# A nanobody against Corynebacterium 8-oxo-dGTP diphosphatase

The starting design was a 112-residue nanobody that sat across the C-terminal helix and neighbouring strands of its target, 8-oxo-dGTP diphosphatase from Corynebacterium. All structures and binding changes described here came from computational prediction, and none was measured in the lab.

Target sequence: MKAGFTVSYTSYLPVVGGAIIRDNDGTIEVLCAQRGPGRAMSGYWEFPGGKVEPGETEEEALARELFEELDISVEVRSHVATTPYSYDFGDISLSVYVCTIEEGEPTRSEHQSLEWVPVADLSDLRWAPADIPAMEKLRDTLTS

Starting nanobody: EVQLVESGGGLVQAGGSLRLSCVASGITLNDFANAWYRQPPGNERDWVATIVEPITRYADSVKGRFTVSRDNAKNTLYLQMNSLEPEDTATYYCWDYNHKIWGQGTLVTVSS

Folding the sequences together gives this model.
């Protein structure tokens, strides 16, 4: 069998999301964002983030998106999960990273809601499907 | 080849201290999260502490007495145990969430 010289990979749209965590007096909480009107999966919850642009690393893209969307500066920490998912509107590859806030307070600009949610309660939200594997891994890790 | 190896257990009097170590080989420890569990004699394995930098979490029974930490240069997870009580007697296990592997365990015995 001959090896091909041109390999056309299925286009993944690389997307990053931030699992922004804090310790609120002994309770570990995650900042969850509800997708706004007019977006695909409107009303579903997600880790805030966005597309990786040409020339960016995933960490750079995540820091930029969180600054743009939430007016915060974060430190991007460990990788939680990368989830390929096929929506009707396209295939994405969602990489979720633990983040901590270094400066600022989260302000809502594009999302319908922002909520600090205790890790134990994460599954009470209606998550966008691509975000579910990372949510479950984070919940299971931090609630033991 | 791929393994977690705990050490530092032993016999100690109540009120004493021990530091446990968990050295990883064949993997990078703490790609995501690590934990300590313990199994008291005749009982099930119980969660003790988890680290997802910079967050650490502890079982209520050990809060204030135990500290989990990691040294990336040494690929090692630590559990500092102070003010030990007889109820802390157990085999202590290291867990890596990413690779889903356990260590072999190190026995801690706390005498009155």
């Amino acid at each position: 069998m001959k090896a091909g010289f041109t390999v056309s990979y299925t286009s993944y749209l690389p997307v990053v999301g931030g699992a922004i965590i804090r310790d609120n007096d002994g309770t570990i909480e995650v900042l969850c964002a509800q997708r706004g009107p007019g977006r695909a999966m409107s009303g579903y919850w997600e880790f805030p983030g966005g597309k990786v642009e040409p020339g960016e690393t995933e960490e750079e893209a995540l820091a930029r998106e969180l600054f743009e969307e939430l007016d915060i500066s974060v430190e991007v920490r460990s990788h939680v999960a990368t989830t390929p998912y096929s929506y009707d509107f396209g295939d994405i590859s969602l990489s979720v990273y633990v983040c901590t806030i270094e400066e600022g307070e989260p302000t809502r600009s594009e999302h319908q809601s922002l909520e600090w949610v205790p890790v134990a309660d994460l599954s009470d939200l209606r998550w966008a499907p691509a975000d579910i594997p990372a949510m479950e891994k984070l919940r299971d890790t931090l609630t033991s | 080849e791929v393994q977690l190896v705990e050490s530092g257990g032993g016999l100690v009097q109540a009120g004493g201290s021990l530091r446990l170590s968990c050295v990883a080989s064949g993997i990078t420890l703490n790609d995501f999260a690590n934990a300590w569990y313990r199994q008291p004699p005749g009982n099930e394995r119980d969660w003790v502490a988890t680290i997802v930098e910079p967050i650490t979490r502890y079982a209520d029974s050990v809060k204030g007495r135990f500290t989990v930490s990691r040294d990336n240069a040494k690929n090692t997870l630590y559990l500092q145990m102070n003010s030990l009580e007889p109820e802390d007697t157990a085999t202590y296990y290291c867990w890596d969430y990413n690779h889903k592997i356990w260590g072999q365990g190190t026995l801690v015995t706390v005498s009155s």

Residues are numbered sequentially along each chain, without an antibody numbering scheme. The nanobody's CDR1 placed Phe32 against the target's Val80, Lys137, Leu138 and Thr141. In CDR2, Pro54 lay on the target's Arg77 and Thr100, Ile55 on Ile21 and Ile28, and Val52 and Arg57 on Leu142. In CDR3, Tyr97 rested on the target's Thr141 and Asn98 hydrogen-bonded to Lys137, while framework Trp47 covered the terminal Ser144.

Each candidate was built on, and compared with, the best design so far, called the template. Mutations always refer to the nanobody.

## The end of the target's helix

The first candidate combined Ala33→Glu, Arg57→Thr and Tyr97→Phe, and its predicted affinity was far lower. Ala33 had only grazed the target's Thr141 and Tyr97 had leaned on it, while Arg57 had lain across Ile28 and Leu142, hydrogen-bonding to the latter's backbone. No reliable pose emerged for the mutant. Threonine is probably too short to replace that arginine, but the loss could not be assigned to one mutation.

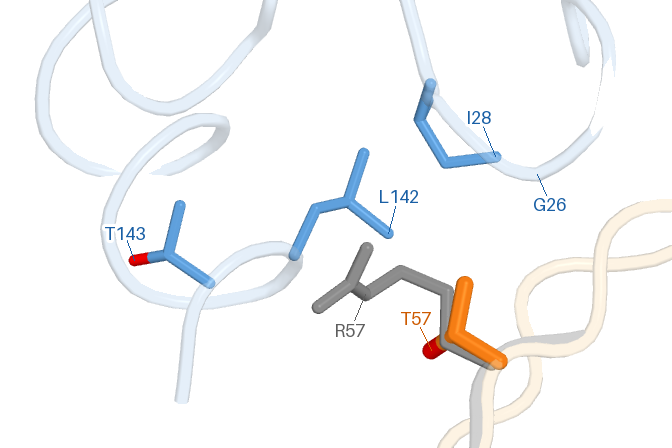
Arg57→Thr laid onto the template's pose near target Ile28, Leu142 and Thr143, with the old side chain gray, the new one orange and target residues blue. These views use one predicted model apiece and draw its polar contacts as dashes; some don't hold up in repeat predictions, and the text doesn't count them.

Tyr97→Phe alone was predicted to improve binding and became the template. Both rings packed against the target's Thr141, so the contacts did not explain the gain. The hydroxyl may have cost more to desolvate than it returned.

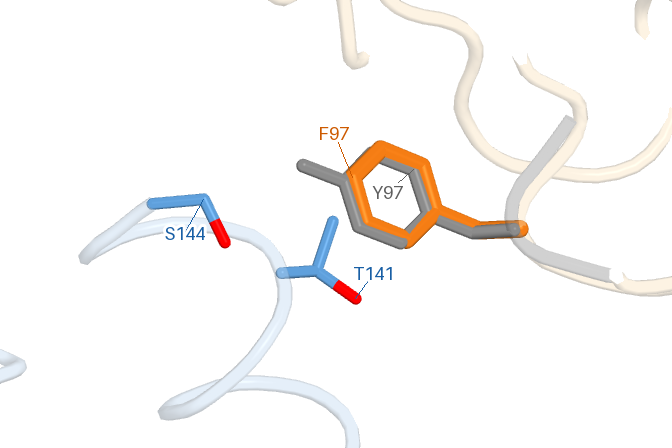
Tyr97→Phe beside target Thr141 and Ser144.

## The strand surface under CDR1 and CDR2

Pro54→Phe was predicted to be strongly deleterious. The proline had fitted against the target's Arg77 and Thr100, whereas the mutant could not be placed with confidence. With its existing neighbours, the loop perhaps could not accommodate a large ring or the loss of proline's backbone restraint.

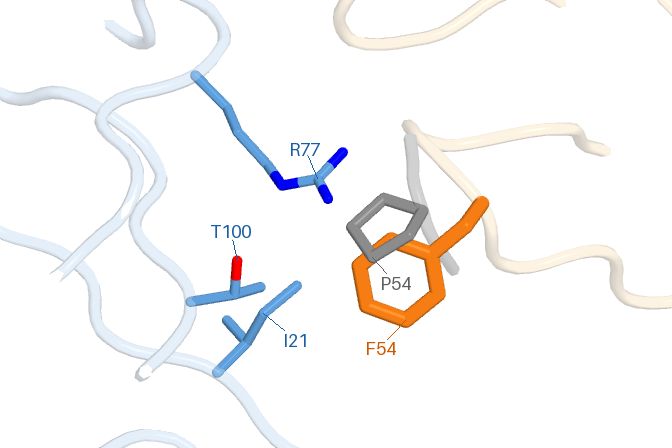
Pro54→Phe with target Ile21, Arg77 and Thr100.

Together, Asp31→Leu, Phe32→Ile and Pro54→Lys were predicted to impair binding severely. Asp31 had merely brushed the target's Ser78 and His79, but Phe32 had spanned Val80, Lys137 and Thr141, and Pro54 had lain on Arg77 and Thr100. The new pose was uncertain. Losing the aromatic ring or bringing a positive charge near Arg77 could each have contributed.

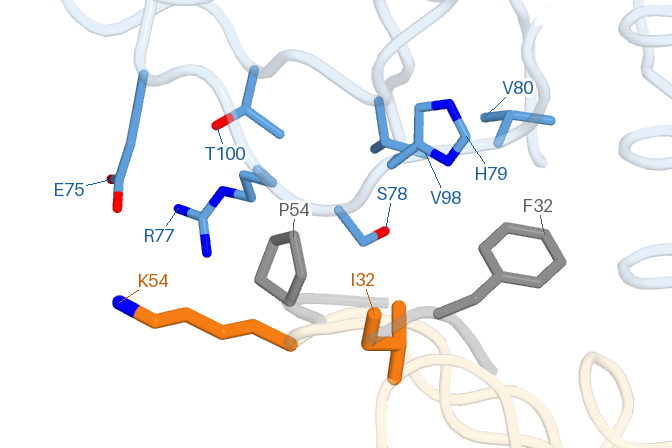
Phe32→Ile and Pro54→Lys laid onto the template's pose, near target Arg77, Ser78, His79, Val80 and Thr100.

With Glu53→Gln, the nanobody was predicted to bind more weakly. The glutamate had lightly touched the target's Arg77 and Val98, and the glutamine kept only the slight contact with Arg77. Since the two are similar in size, the negative charge near that arginine probably mattered.

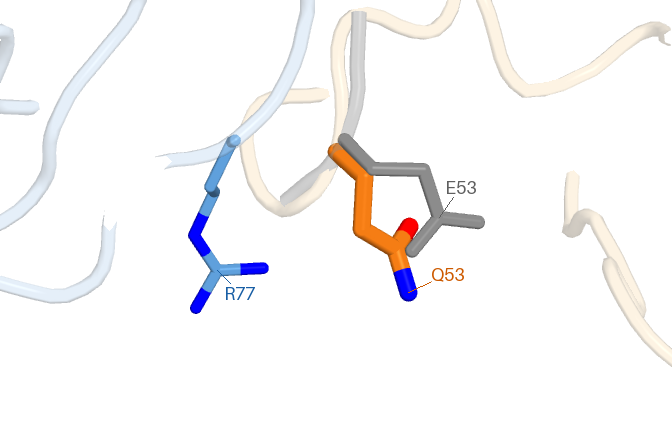
Glu53→Gln next to target Arg77.

The candidate carrying Ala33→Ile, Val52→Ile and Arg57→Gly had a much lower predicted affinity. In the template, Ala33 skimmed the target's Thr141, Val52 met Leu142, and Arg57 covered Ile28, Leu142 and Thr143. The mutant had no dependable pose. Glycine necessarily gave up the arginine's packing and hydrogen bond, although either isoleucine might also have fitted poorly.

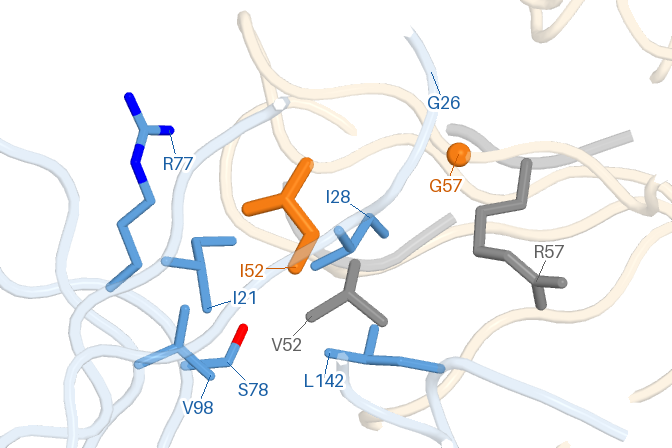
Arg57→Gly and Val52→Ile amid target Ile21, Ile28, Val98 and Leu142.

Phe32→Asn, Ala33→Pro and Ile55→Trp, made together, were predicted to impair binding. The nanobody adopted a different pose, with Pro33 on the target's Pro84 in place of the alanine's light touch on Thr141. Neither Asn32 nor Trp55 made a lasting contact, so the packing on Val80, Lys137 and Thr141, and on Ile21 and Ile28, was lost from those positions. Changing two hydrophobic anchors at once may have unseated the original arrangement.

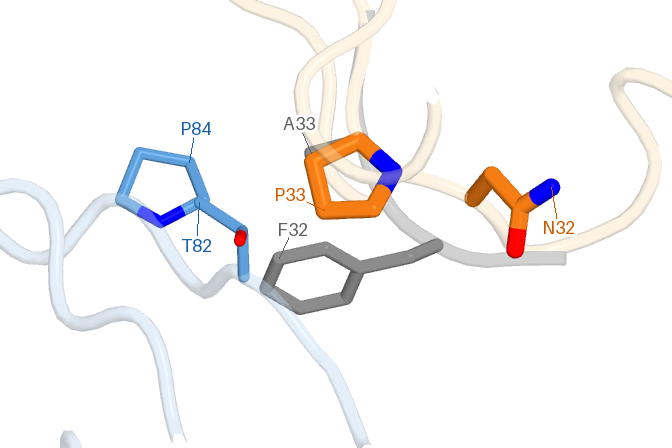
Phe32→Asn and Ala33→Pro near target Thr82 and Pro84, with the old nanobody laid onto the new pose.

The combination of Val52→Leu, Glu53→Asp and Pro54→Phe was predicted to bind more tightly, and all three were carried forward. Leu52 kept the valine's contact with the target's Leu142. Asp53 packed against Arg77 and hydrogen-bonded to Ser78, where glutamate had made only glancing contacts. Phe54 retained Arg77 and Thr100 and also reached Ile21, although the nanobody's Arg57 lost its contact with Ile28. Because Pro54→Phe had been deleterious alone, its fit apparently depended on one or both neighbouring mutations.

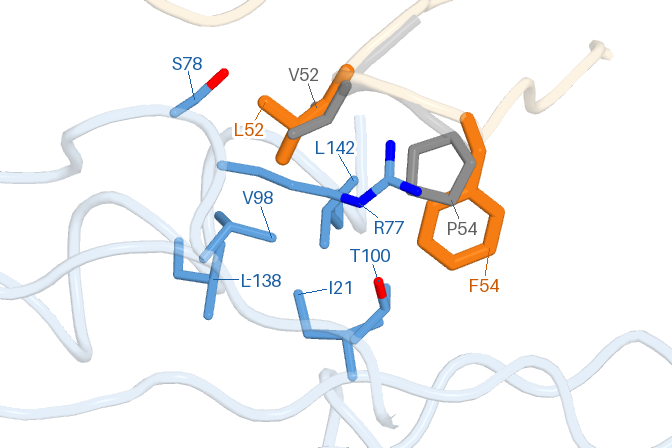
Val52→Leu and Pro54→Phe with target Ile21, Arg77, Thr100 and Leu142.

On this template, the reversion Asp53→Glu lowered predicted affinity. The contacts did not account for this: glutamate kept the packing on the target's Arg77 and the hydrogen bond to Ser78, and added a salt bridge to Arg77 and a bond to the Ser78 backbone. The longer chain may have been strained or costlier to immobilise.

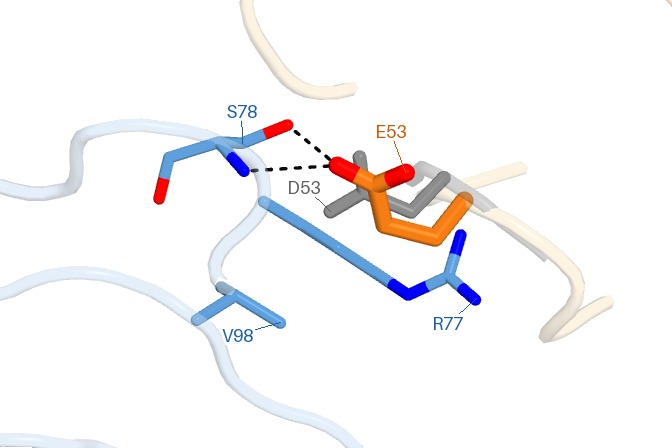
Asp53→Glu with target Arg77, Ser78 and Val98.

Phe32→Arg was predicted to weaken binding greatly. The ring had bridged the target's strand at Val80 and its helix at Lys137 and Thr141, and no convincing pose was found without it. Arginine would bring a positive charge to a largely nonpolar contact beside a lysine, which plausibly explains the loss.

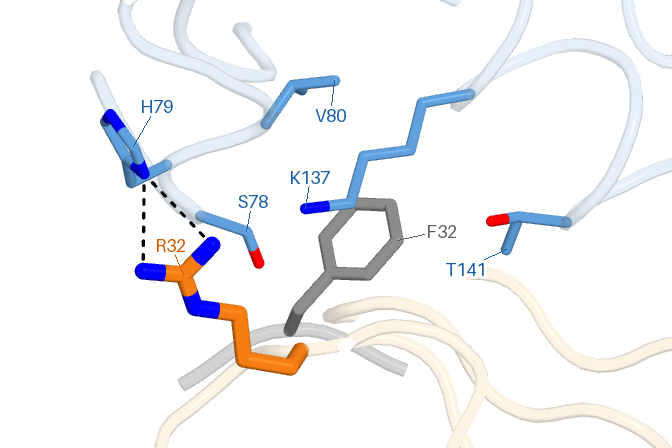
Phe32→Arg among target His79, Val80, Lys137 and Thr141.

## The rim of the interface

Asn30→Ser, in CDR1, was predicted to be beneficial and joined the template. Both side chains made only marginal contact with the target's Ser78, leaving the gain unexplained. An effect on the shape of the loop was possible.

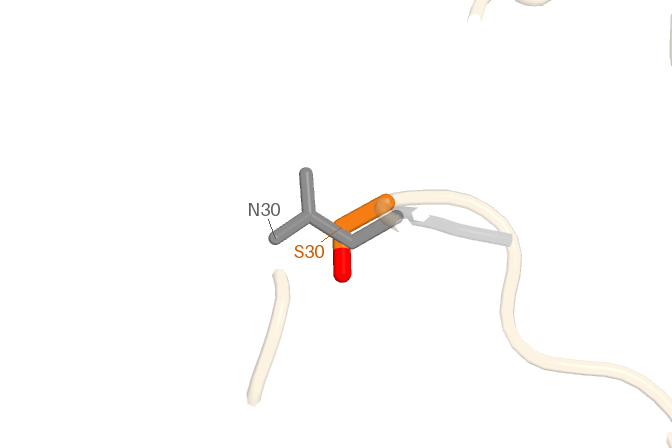
Asn30→Ser, with no target residue close enough to be drawn.

His99→Asn, in CDR3, was predicted to be neutral and was not kept. Neither residue engaged the target consistently, so there was little to gain or lose.

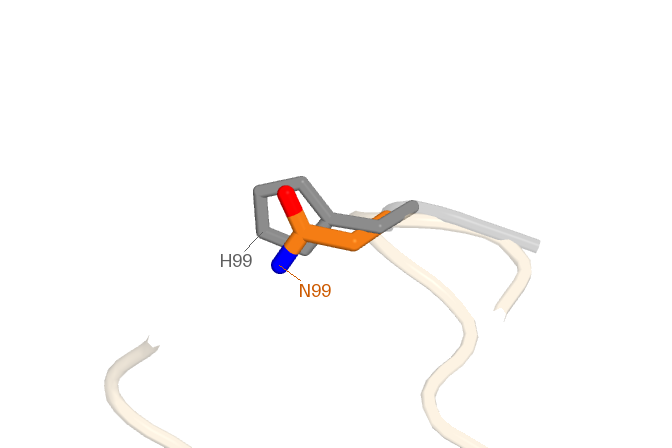
His99→Asn, shown without nearby target residues.

Asn34→Gln left predicted affinity about the same, and the template stood. This CDR1 position had no stable contact with the target before or after its amide side chain was lengthened.

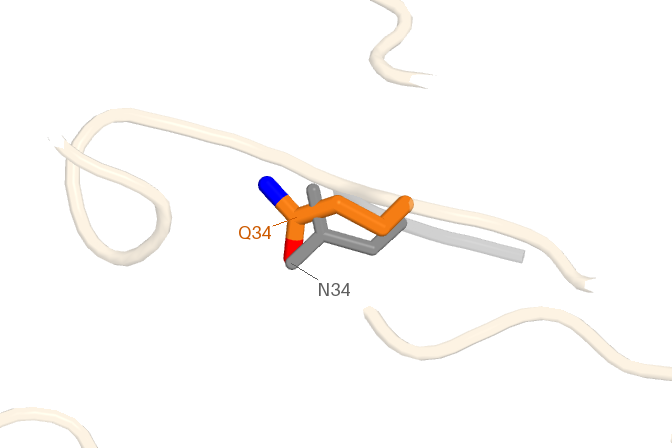
Asn34→Gln, with no target residue in drawing range.

## Around the target's Thr141, Leu142 and Arg77

Phe97→Lys was predicted to impair binding sharply. The ring had packed against the target's Thr141, which the lysine scarcely touched, and a new contact between the nanobody's Ile55 and the target's Leu142 did not compensate. A broad aromatic face seemed to suit this part of the helix better than a flexible, charged chain.

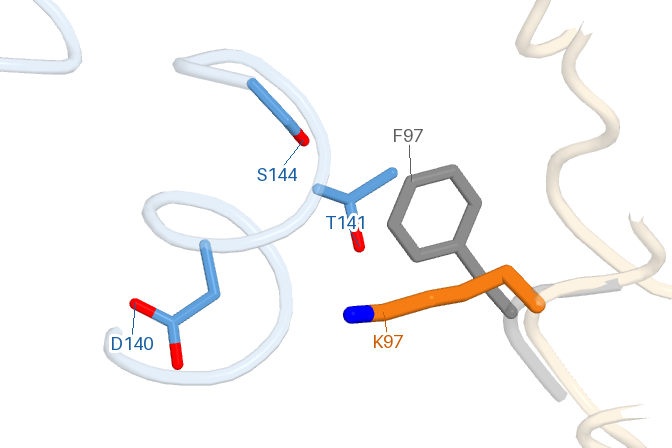
Phe97→Lys beside target Asp140, Thr141 and Ser144.

Leu52→Ile gave a far lower predicted affinity. Firm packing on the target's Leu142 gave way to faint contacts with Val98, Leu138 and Leu142. The two residues are isomers, so shape was the likely cause. Valine, also branched at the β-carbon, had packed here in the earlier loop, which suggests that branching alone was not the problem.

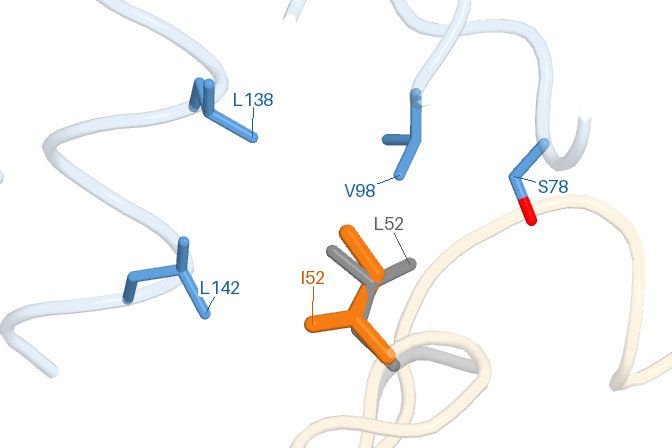
Leu52→Ile with target Val98, Leu138 and Leu142.

With Asp53→Lys, the nanobody was predicted to bind much more weakly. Aspartate had lain against the target's Arg77 and hydrogen-bonded to Ser78, while the lysine variant had no trustworthy pose. Repulsion from Arg77 would fit both this result and the earlier loss with neutral glutamine.

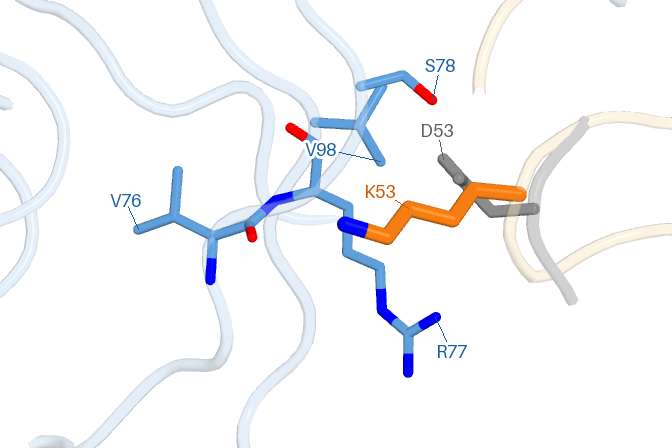
Asp53→Lys laid onto the template's pose, near target Arg77, Ser78 and Val98.

## The final design and the target's preferences

The best design came from the Asn30→Ser candidate and also carried Val52→Leu, Glu53→Asp, Pro54→Phe and Tyr97→Phe. Its predicted affinity was far higher than that of the starting nanobody, and its interface was modelled with confidence.

Final nanobody: EVQLVESGGGLVQAGGSLRLSCVASGITLSDFANAWYRQPPGNERDWVATILDFITRYADSVKGRFTVSRDNAKNTLYLQMNSLEPEDTATYYCWDFNHKIWGQGTLVTVSS

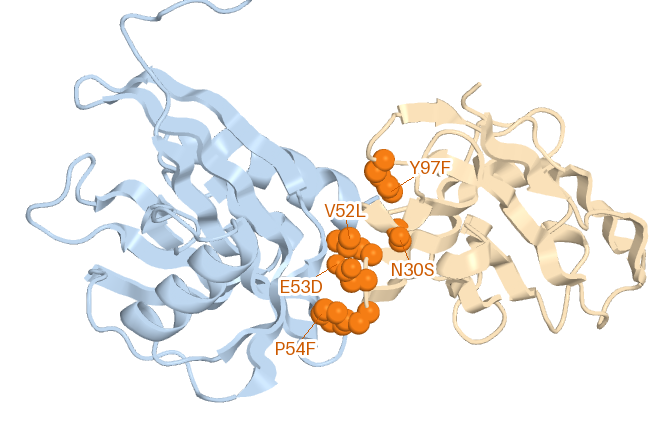
The final complex, with the target pale blue, the nanobody pale orange and the side chains that differ from the start as orange spheres.

The predictions favored nonpolar packing on the target's helix and adjoining strands. That meant phenylalanine at nanobody position 32 against Val80, Lys137 and Thr141, phenylalanine at 97 against Thr141, and leucine at 52 against Leu142. Position 53 preferred an acid beside the target's Arg77 and Ser78, with aspartate ahead of glutamate. Phe54 covered the target's Ile21, Arg77 and Thr100, but was favored only in the company of Leu52 and Asp53. At the rim, serine was preferred to asparagine at 30, and conservative changes at 34 and 99 made little difference.

The nanobody's Ile55, on the target's Ile21 and Ile28, and Arg57, bonded to the Leu142 backbone, seemed worth keeping, though they were changed only in combinations. Trp47 and Asn98 held their contacts with Ser144 and Lys137 but were never varied. The predictions argued most clearly against positive charge at nanobody positions 32, 53 and 97, isoleucine at 52, and introducing Phe54 on its own.